# Reading a nanobody interface with a nucleotidyltransferase domain

The target is a nucleotidyltransferase domain protein from Bacteroidota.

Target sequence: MDRKQAIKLVKRYKKEISRLIKPTAVYLYGSYSRDEARDDSDIDVAVVINGREADWLSLSSQLWRAGWRVSSLIEPVLIDETRPSPLYDTVKRDGIAI

The binder is a 121-residue nanobody, starting from this sequence: ELQLVESGGGLVQAGGSLTVSCAASGFEFRLFAMGWSRQAPGKERELVAGISSQGSTAYADTVKGRFTISRDNAKNTLYLQMNSLKPEDTAMYYCARSMVANLEYPFFGYWGQGTQVTVSG

The predicted pose of the binder on its target:
């Protein structure tokens, strides 16, 4: 699929997870954000939250399952904005905000 | 396509040493925390060791002082050096990419197929 189709899927994913959490940001990153994606590339999604009170185990499981309800290509990652994260720095610089 | 391929498992005598490896591809390896988990027959999968993108490490109490996790970002490879092996270390060992950007969180995400480590004696 092309980048526009991947963005549509990530928008659906963001809507799907809104019942579970209220992210401070959602990004499409990885090969689709670098215009290097193939038709079978994973759709890398960064879900940024304030993690101070988060139940990370339960959230990770639910976000993974929500990805499957939208597309099996969605690969979510959680980012705790309150902790250092080189991935978050890269995603803010190069990712596509959704 | 994200891939994690474990290797280096085998049969070893108690007190021996073994290193298992994980070749990673399909993502920017250097940006992710990585880890090893294991599962013995009839037991729940447990975290063994984790390493952050910046090299900070954490270990389960059961392996602390005996196991060393390391990474080579130039080769996209994760390692687990296991020393002073015990029969209770017998398990399938799985490489994992973190679903959370911090070592202190459980690894939910893509897992490899595993490599079997069997400790006799």
């Amino acid at each position: 699929m092309d980048r526009k189709q991947a963005i549509k899927l990530v928008k659906r994913y963001k809507k799907e997870i809104s019942r579970l959490i209220k992210p401070t940001a959602v990004y499409l990153y990885g090969s689709y954000s670098r215009d290097e994606a193939r038709d079978d590339s994973d759709i890398d999604v960064a879900v940024v939250i304030n993690g101070r009170e988060a139940d990370w185990l339960s959230l990770s499981s639910q976000l993974w399952r929500a990805g499957w309800r939208v597309s099996s290509l969605i690969e979510p990652v959680l980012i705790d904005e309150t902790r250092p994260s080189p991935l978050y720095d890269t995603v803010k610089r190069d990712g596509i905000a959704i | 396509e994200l891939q994690l391929v474990e290797s280096g498992g085998g049969l070893v005598q108690a007190g021996g040493s073994l290193t298992v490896s994980c070749a990673a591809s399909g993502f920017e390896f250097r940006l992710f925390a990585m880890g090893w988990s294991r599962q013995a027959p009839g037991k729940e999968r447990e975290l063994v060791a984790g390493i952050s993108s910046q090299g900070s490490t954490a270990y389960a109490d059961t392996v602390k002082g005996r196991f060393t996790i390391s990474r080579d970002n130039a080769k996209n490879t994760l390692y687990l050096q296991m020393n002073s092996l015990k029969p209770e270390d017998t398990a399938m060992y799985y490489c994992a990419r973190s679903m959370v950007a911090n070592l202190e969180y459980p690894f939910f995400g893509y897992w490899g197929q595993g490599t079997q480590v069997t400790v006799s004696g």

The target's site includes a strand from Glu75 to Asp80, a helix bearing Trp56, Ser60 and Trp64, and a loop from Arg83 to Ser85 that leads into helical Pro86 and Leu87. Of the binder's three recognition loops, CDR3 pairs its backbone with the strand, while CDR1 and CDR2 lie near Leu87 and Pro86. Numbering is sequential along each chain.

All structures and binding effects here are computed rather than measured. Each trial is compared with the best design so far, called the template.

## Trial 1: Gln54 to Ser

Problem: Binder Gln54, in CDR2, rests against target Pro86. Does changing it to Ser enhance predicted binding?

Solution: No, predicted binding is diminished, and no reliable pose emerges. Serine may be too short to reach the proline ring.

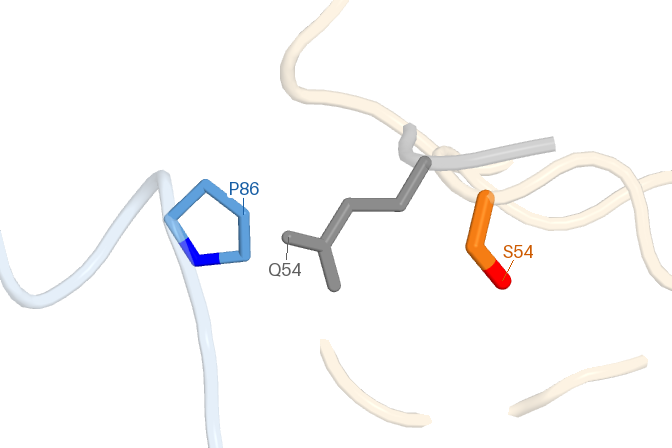
Gln54 to Ser, with the old side chain gray, the new one orange and target Pro86 blue. Here and below, any dashes link polar atoms that lie close in one sampled model; only those that persist from model to model count as bonds in the text.

## Trial 2: Ser53 to Arg

Problem: Binder Ser53, also in CDR2, only grazes target Pro86. True or false: Ser53 to Arg weakens predicted binding.

Solution: True, it is predicted to weaken. The variant's placement is uncertain, but a long, charged side chain may be hard to accommodate here.

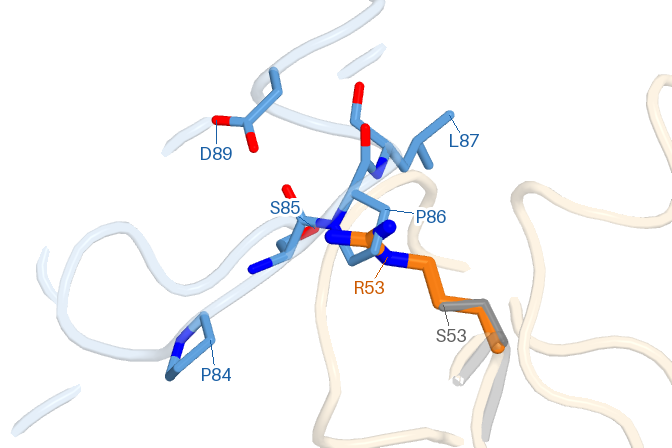
Ser53 to Arg, overlaid on the template's pose near target Pro86, Leu87 and Asp89.

## Trial 3: Ser53 to Asn

Problem: What is the predicted outcome of changing the same Ser53, beside target Pro86, to Asn?

Solution: A reduction in modelled binding, with no dependable pose. Even a modest, uncharged enlargement may be too much.

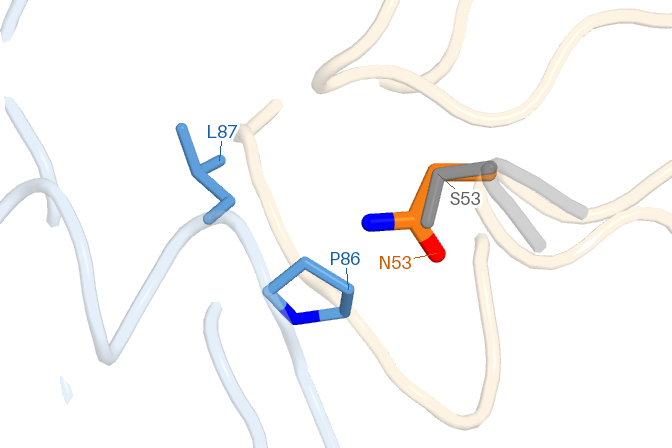
Ser53 to Asn, overlaid on the template's pose near target Pro86 and Leu87.

## Trial 4: Leu31 to Asp and Val100 to Tyr

Problem: CDR1's Leu31 touches target Leu87 and Thr90, and CDR3's Val100 touches target Trp56 and Leu78. In which direction do Leu31 to Asp and Val100 to Tyr push predicted binding?

Solution: Downward, and the modelled pose is uncertain. Charge against a nonpolar patch or bulk beside the strand could be responsible.

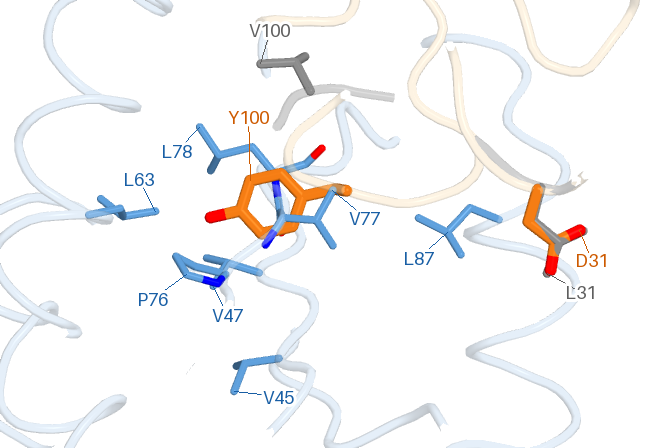
Leu31 to Asp and Val100 to Tyr, overlaid on the template's pose near target Leu63, Leu78 and Leu87.

## Trial 5: Gly109 to Lys

Problem: CDR3's Gly109 just brushes target Trp64. What does Gly109 to Lys do to predicted affinity?

Solution: It raises predicted affinity, and this variant becomes the template. Lys109 lies against Trp64 and forms a salt bridge with target Glu75. Lysine probably suits both, offering a hydrocarbon stem to the ring and a positive tip to the acid. Elsewhere, binder Asn102 gains a hydrogen bond to the backbone of target Pro84, while binder Met99 loses contact with target Leu63 and Pro76.

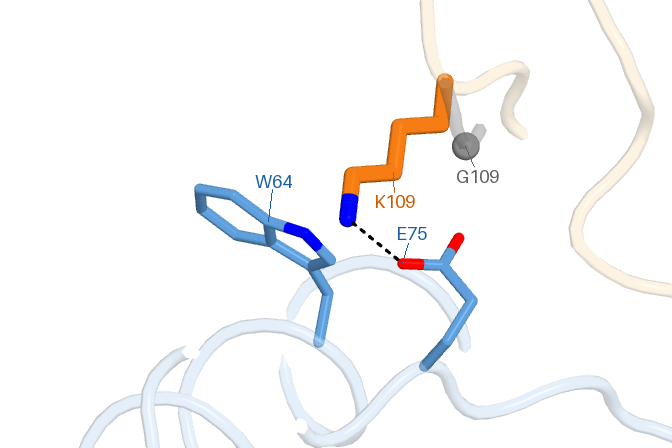
Gly109 to Lys, with target Trp64 and Glu75.

## Trial 6: Ser53 to Phe

Problem: Binder Ser53 now sits against target Pro86. Is predicted binding enhanced by Ser53 to Phe?

Solution: No, it is predicted to be greatly diminished, with no reliable pose. Arg, Asn and Phe differ chemically but are all larger than serine, which suggests limited room.

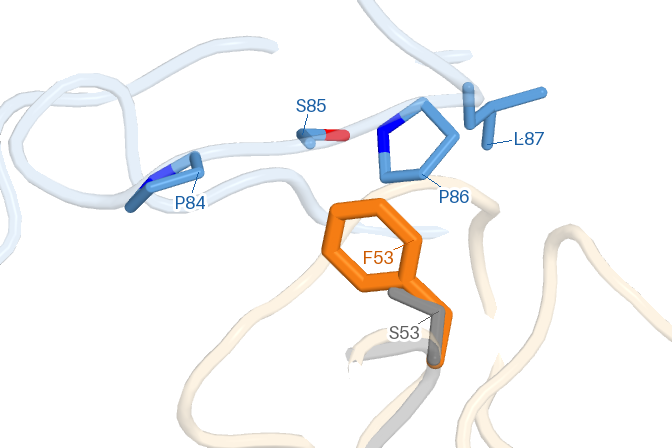
Ser53 to Phe, overlaid on the template's pose near target Pro84 through Leu87.

## Trial 7: Arg97 to Tyr

Problem: CDR3's Arg97 pairs with target Glu75 in the starting design but has no steady target contact in the template. True or false: Arg97 to Tyr weakens predicted binding.

Solution: True, modelled binding becomes far weaker and the pose uncertain. Direct contacts do not explain this. Arginine may support the loop's shape or supply useful charge near Glu75.

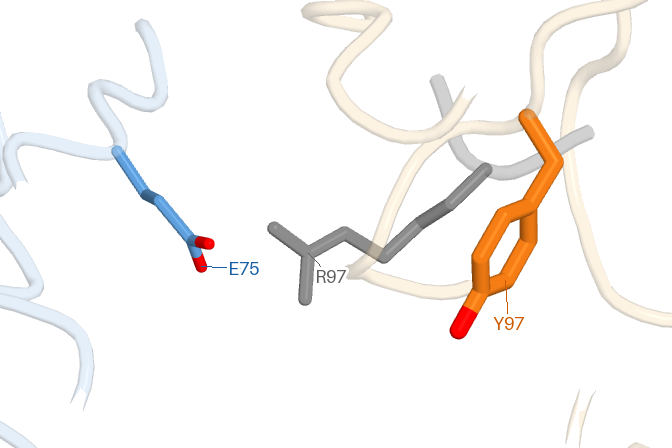
Arg97 to Tyr, with target Glu75.

## Trial 8: Met99 to Val and Ala101 to Tyr

Problem: CDR3's Met99 and Ala101 both form backbone hydrogen bonds with target Leu78. Met99 also touches target Ser60 and Trp64, and Ala101 touches target Leu87. What is the predicted outcome of Met99 to Val with Ala101 to Tyr?

Solution: A large reduction in computed binding, without a trustworthy pose. Backbone pairing requires a close approach, which branched valine or bulky tyrosine might obstruct.

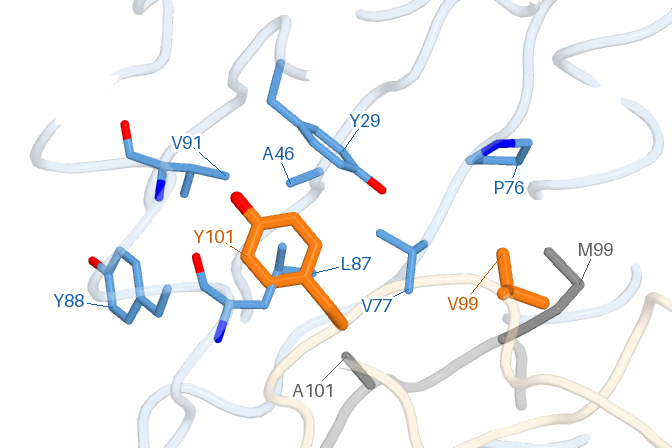
Met99 to Val and Ala101 to Tyr, overlaid on the template's pose near target Pro76, Val77 and Leu87.

## Trial 9: Ala101 to Ser and Asn102 to Glu

Problem: Binder Ala101 meets target Leu78 and Leu87. Its neighbour Asn102 hydrogen-bonds to the backbone of target Asp80, Arg83 and Pro84. In which direction do Ala101 to Ser and Asn102 to Glu push predicted binding?

Solution: Downward, in the prediction. Ser101 keeps the Leu78 pairing, trades Leu87 for target Ile79 and bonds to Asp80's backbone. Glu102 merely touches Arg83. Glutamate's side chain cannot donate hydrogen bonds as asparagine's does, a plausible cost, though the two changes are not separated.

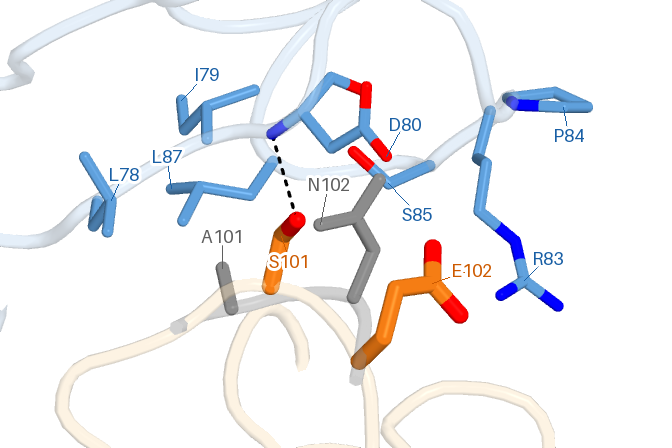
Ala101 to Ser and Asn102 to Glu, with target Leu78, Ile79, Asp80 and Arg83.

## Trial 10: Glu104 to Pro

Problem: CDR3's Glu104 forms a salt bridge with target Arg83. What does Glu104 to Pro do to predicted affinity?

Solution: It raises predicted affinity greatly, and the change joins the template. Pro104 makes no lasting target contact, but binder Phe108 now meets target Ser60 and Ser61. Proline restricts the backbone and may hold CDR3 in a shape worth more than the lost salt bridge.

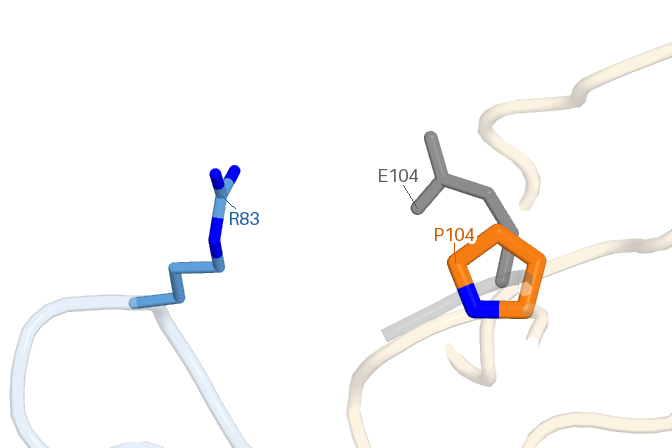
Glu104 to Pro, with target Arg83.

## Trial 11: Val100 to Phe and Ala101 to Leu

Problem: Binder Val100 lies against target Trp56 and Leu78, while binder Ala101 pairs with Leu78 and touches Leu87. Do Val100 to Phe and Ala101 to Leu enhance predicted binding?

Solution: No, predicted binding is sharply diminished, and the binder cannot be placed reliably. Both replacements remain nonpolar, so crowding at either position is a likely cause.

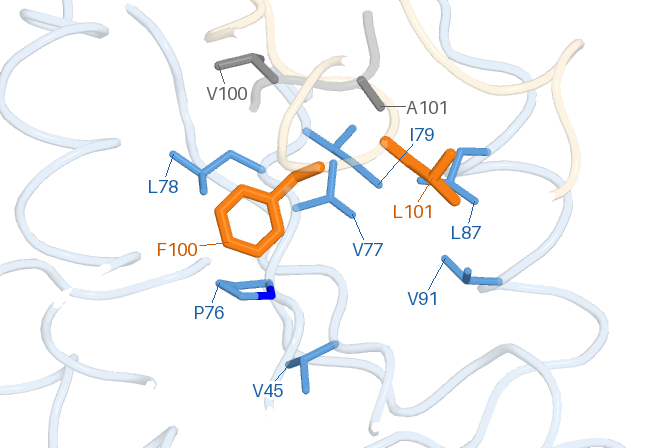
Val100 to Phe and Ala101 to Leu, overlaid on the template's pose near target Val77, Leu78 and Leu87.

## Trial 12: Phe32 to Ser

Problem: CDR1's Phe32 nestles against target Tyr29, Val77 and Leu87. True or false: Phe32 to Ser weakens predicted binding.

Solution: True, it is predicted to be far weaker. Ser32 has no steady target contact, and binder Phe108 loses its contacts with the helix. Serine is probably too small and polar to cover the hydrophobic patch.

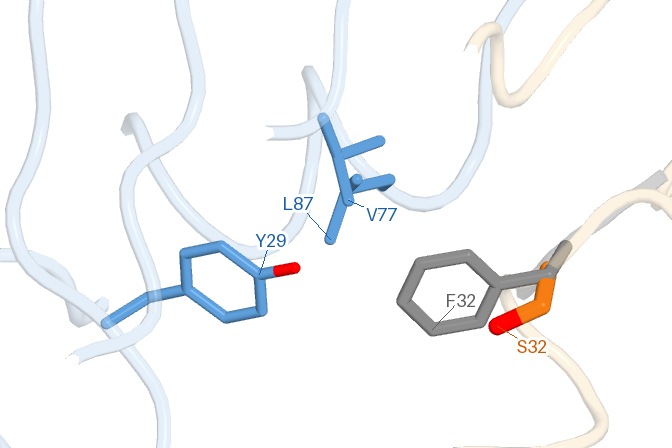
Phe32 to Ser, with target Tyr29, Val77 and Leu87.

## Trial 13: Ser52 to Asp and Phe108 to Ile

Problem: CDR2's Ser52 makes no persistent target contact, while CDR3's Phe108 touches target Ser60 and Ser61. What is the predicted outcome of Ser52 to Asp with Phe108 to Ile?

Solution: A large improvement in computed binding, and both changes enter the template. Ile108 keeps both serine contacts and adds target Trp64, while Asp52 still has no steady partner. Binder Lys109 lets go of Trp64, and binder Gln54 of target Pro86. Isoleucine may fit the helix better, but neither change can be credited alone.

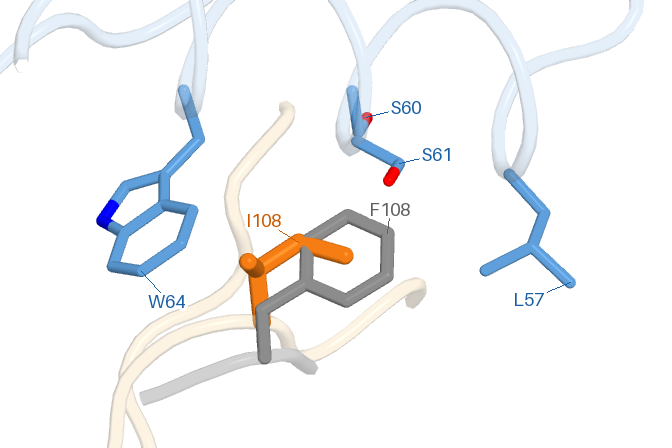
Phe108 to Ile, with target Leu57, Ser60, Ser61 and Trp64.

## Trial 14: Phe32 to Asp

Problem: Binder Phe32 still covers target Tyr29, Val77 and Leu87. In which direction does Phe32 to Asp push predicted binding?

Solution: Steeply downward, in the model. Asp32 only skims Leu87. Together with the serine variant, this suggests that the patch needs a large nonpolar partner.

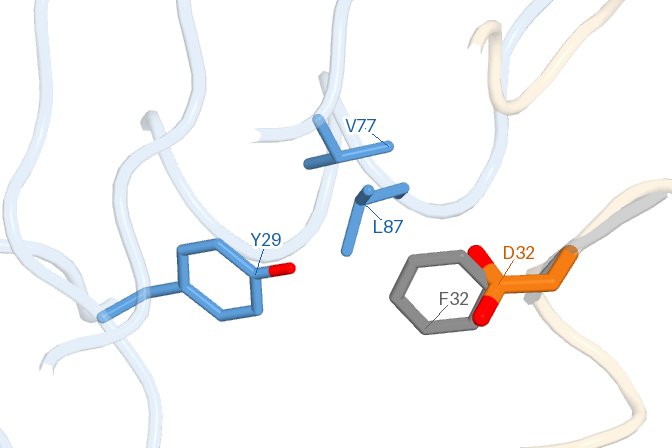
Phe32 to Asp, with target Tyr29, Val77 and Leu87.

## Trial 15: Asn102 to Tyr

Problem: Binder Asn102 bonds to the backbone of target Asp80, Arg83 and Pro84, and touches Ser85. What does Asn102 to Tyr do to predicted affinity?

Solution: It reduces predicted affinity greatly. Tyr102 leans on Asp80 and Arg83 but makes none of those hydrogen bonds. This lone change suggests that the compact amide fits the target's loop in a way the ring cannot.

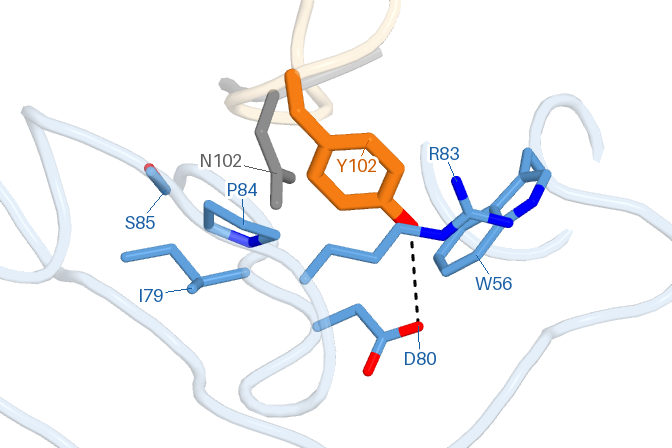
Asn102 to Tyr, with target Asp80, Arg83, Pro84 and Ser85.

## Trial 16: Asn102 to Phe and Ile108 to Pro

Problem: Binder Asn102 holds that same backbone, and binder Ile108 meets target Ser60, Ser61 and Trp64. Is predicted binding enhanced by Asn102 to Phe with Ile108 to Pro?

Solution: No, modelled binding is greatly diminished, and the pose shifts. Phe102 touches target Trp56, Asp80 and Arg83 without hydrogen bonds, and Pro108 has no stable target contact. Either loss could contribute.

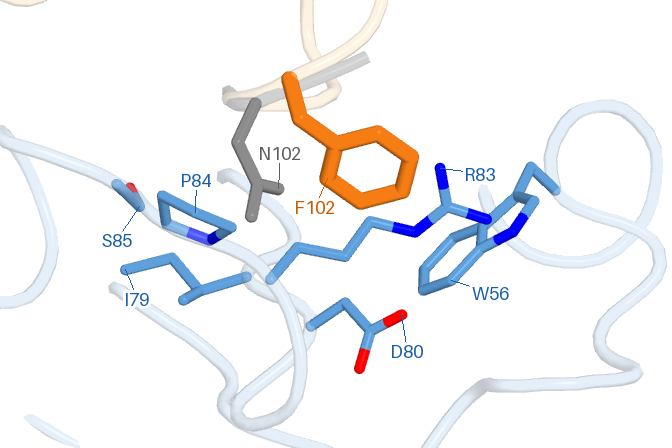
Asn102 to Phe, with target Trp56, Asp80 and Arg83.

## Trial 17: Asn102 to His and Pro106 to Asp

Problem: While binder Asn102 bonds to the target's backbone, CDR3's Pro106 rests on target Trp56, Leu57 and Ser60. True or false: Asn102 to His with Pro106 to Asp weakens predicted binding.

Solution: True, computed binding becomes far weaker. Of asparagine's hydrogen bonds, His102 keeps only that to target Asp80. Asp106 touches Leu57 and hydrogen-bonds to Ser60 but leaves Trp56. Incomplete bonding at the loop and lost nonpolar contact at the helix may both matter.

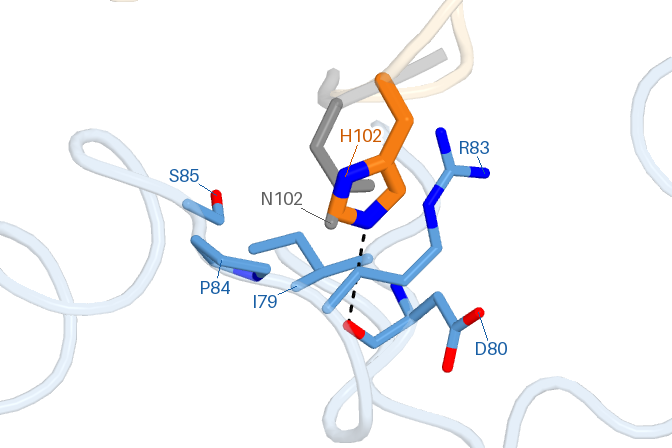
Asn102 to His, with target Asp80, Arg83 and Pro84.

## Trial 18: Ala101 to Leu and Ile108 to Trp

Problem: Binder Ala101 meets target Leu78 and Leu87, and binder Ile108 meets target Ser60, Ser61 and Trp64. What is the predicted outcome of Ala101 to Leu with Ile108 to Trp?

Solution: A large reduction in expected binding, with no dependable pose. Crowding is plausible at either site. Every variant that enlarges Ala101 fares worse, but each also carries another change.

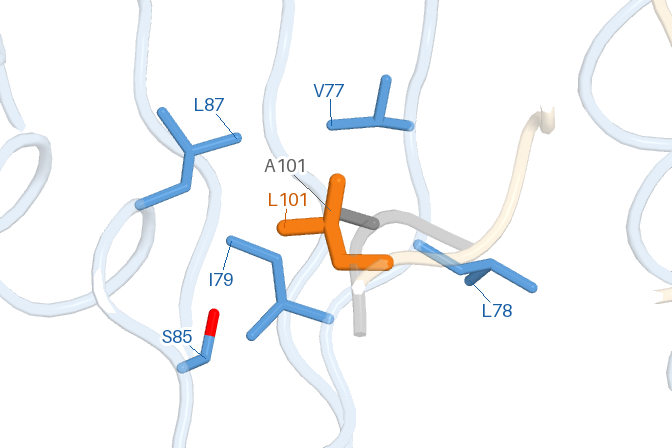
Ala101 to Leu, with target Val77, Leu78, Ile79 and Leu87.

## The resulting design and what the target wants

The best design is the template from trial 13, predicted to bind far better than the start. It carries Ser52 to Asp, Glu104 to Pro, Phe108 to Ile and Gly109 to Lys.

Final sequence: ELQLVESGGGLVQAGGSLTVSCAASGFEFRLFAMGWSRQAPGKERELVAGIDSQGSTAYADTVKGRFTISRDNAKNTLYLQMNSLKPEDTAMYYCARSMVANLPYPFIKYWGQGTQVTVSG

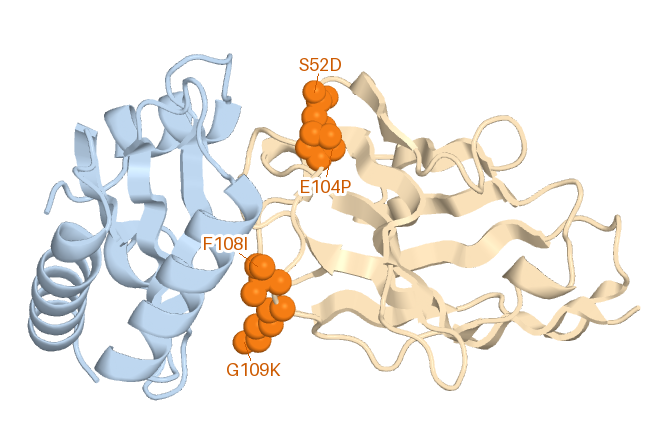
The final complex, with the target pale blue, the binder pale orange and side chains that differ from the start as orange spheres.

The predictions favor a CDR3 that pairs its backbone with target Leu78 through Met99 and Ala101, keeping compact side chains at positions 100 and 101. Next to these, they favor Asn102, whose amide bonds to the backbone of target Asp80, Arg83 and Pro84.

On either side, they favor nonpolar cover. Binder Phe32 and Leu31 occupy the patch around target Leu87, while binder Leu103, Pro106 and Ile108 line the helix from target Trp56 to Trp64. The support for Ile108 is shared with its companion change, Asp52. Positively charged Lys109 complements target Glu75, and Pro104 probably helps by shaping the loop.

The predictions argue against enlarging binder Ser53, shortening Gln54 to Ser, exchanging Arg97 for Tyr, making position 32 small and polar, putting a ring at position 102, or adding bulk where CDR3 meets the target's strand.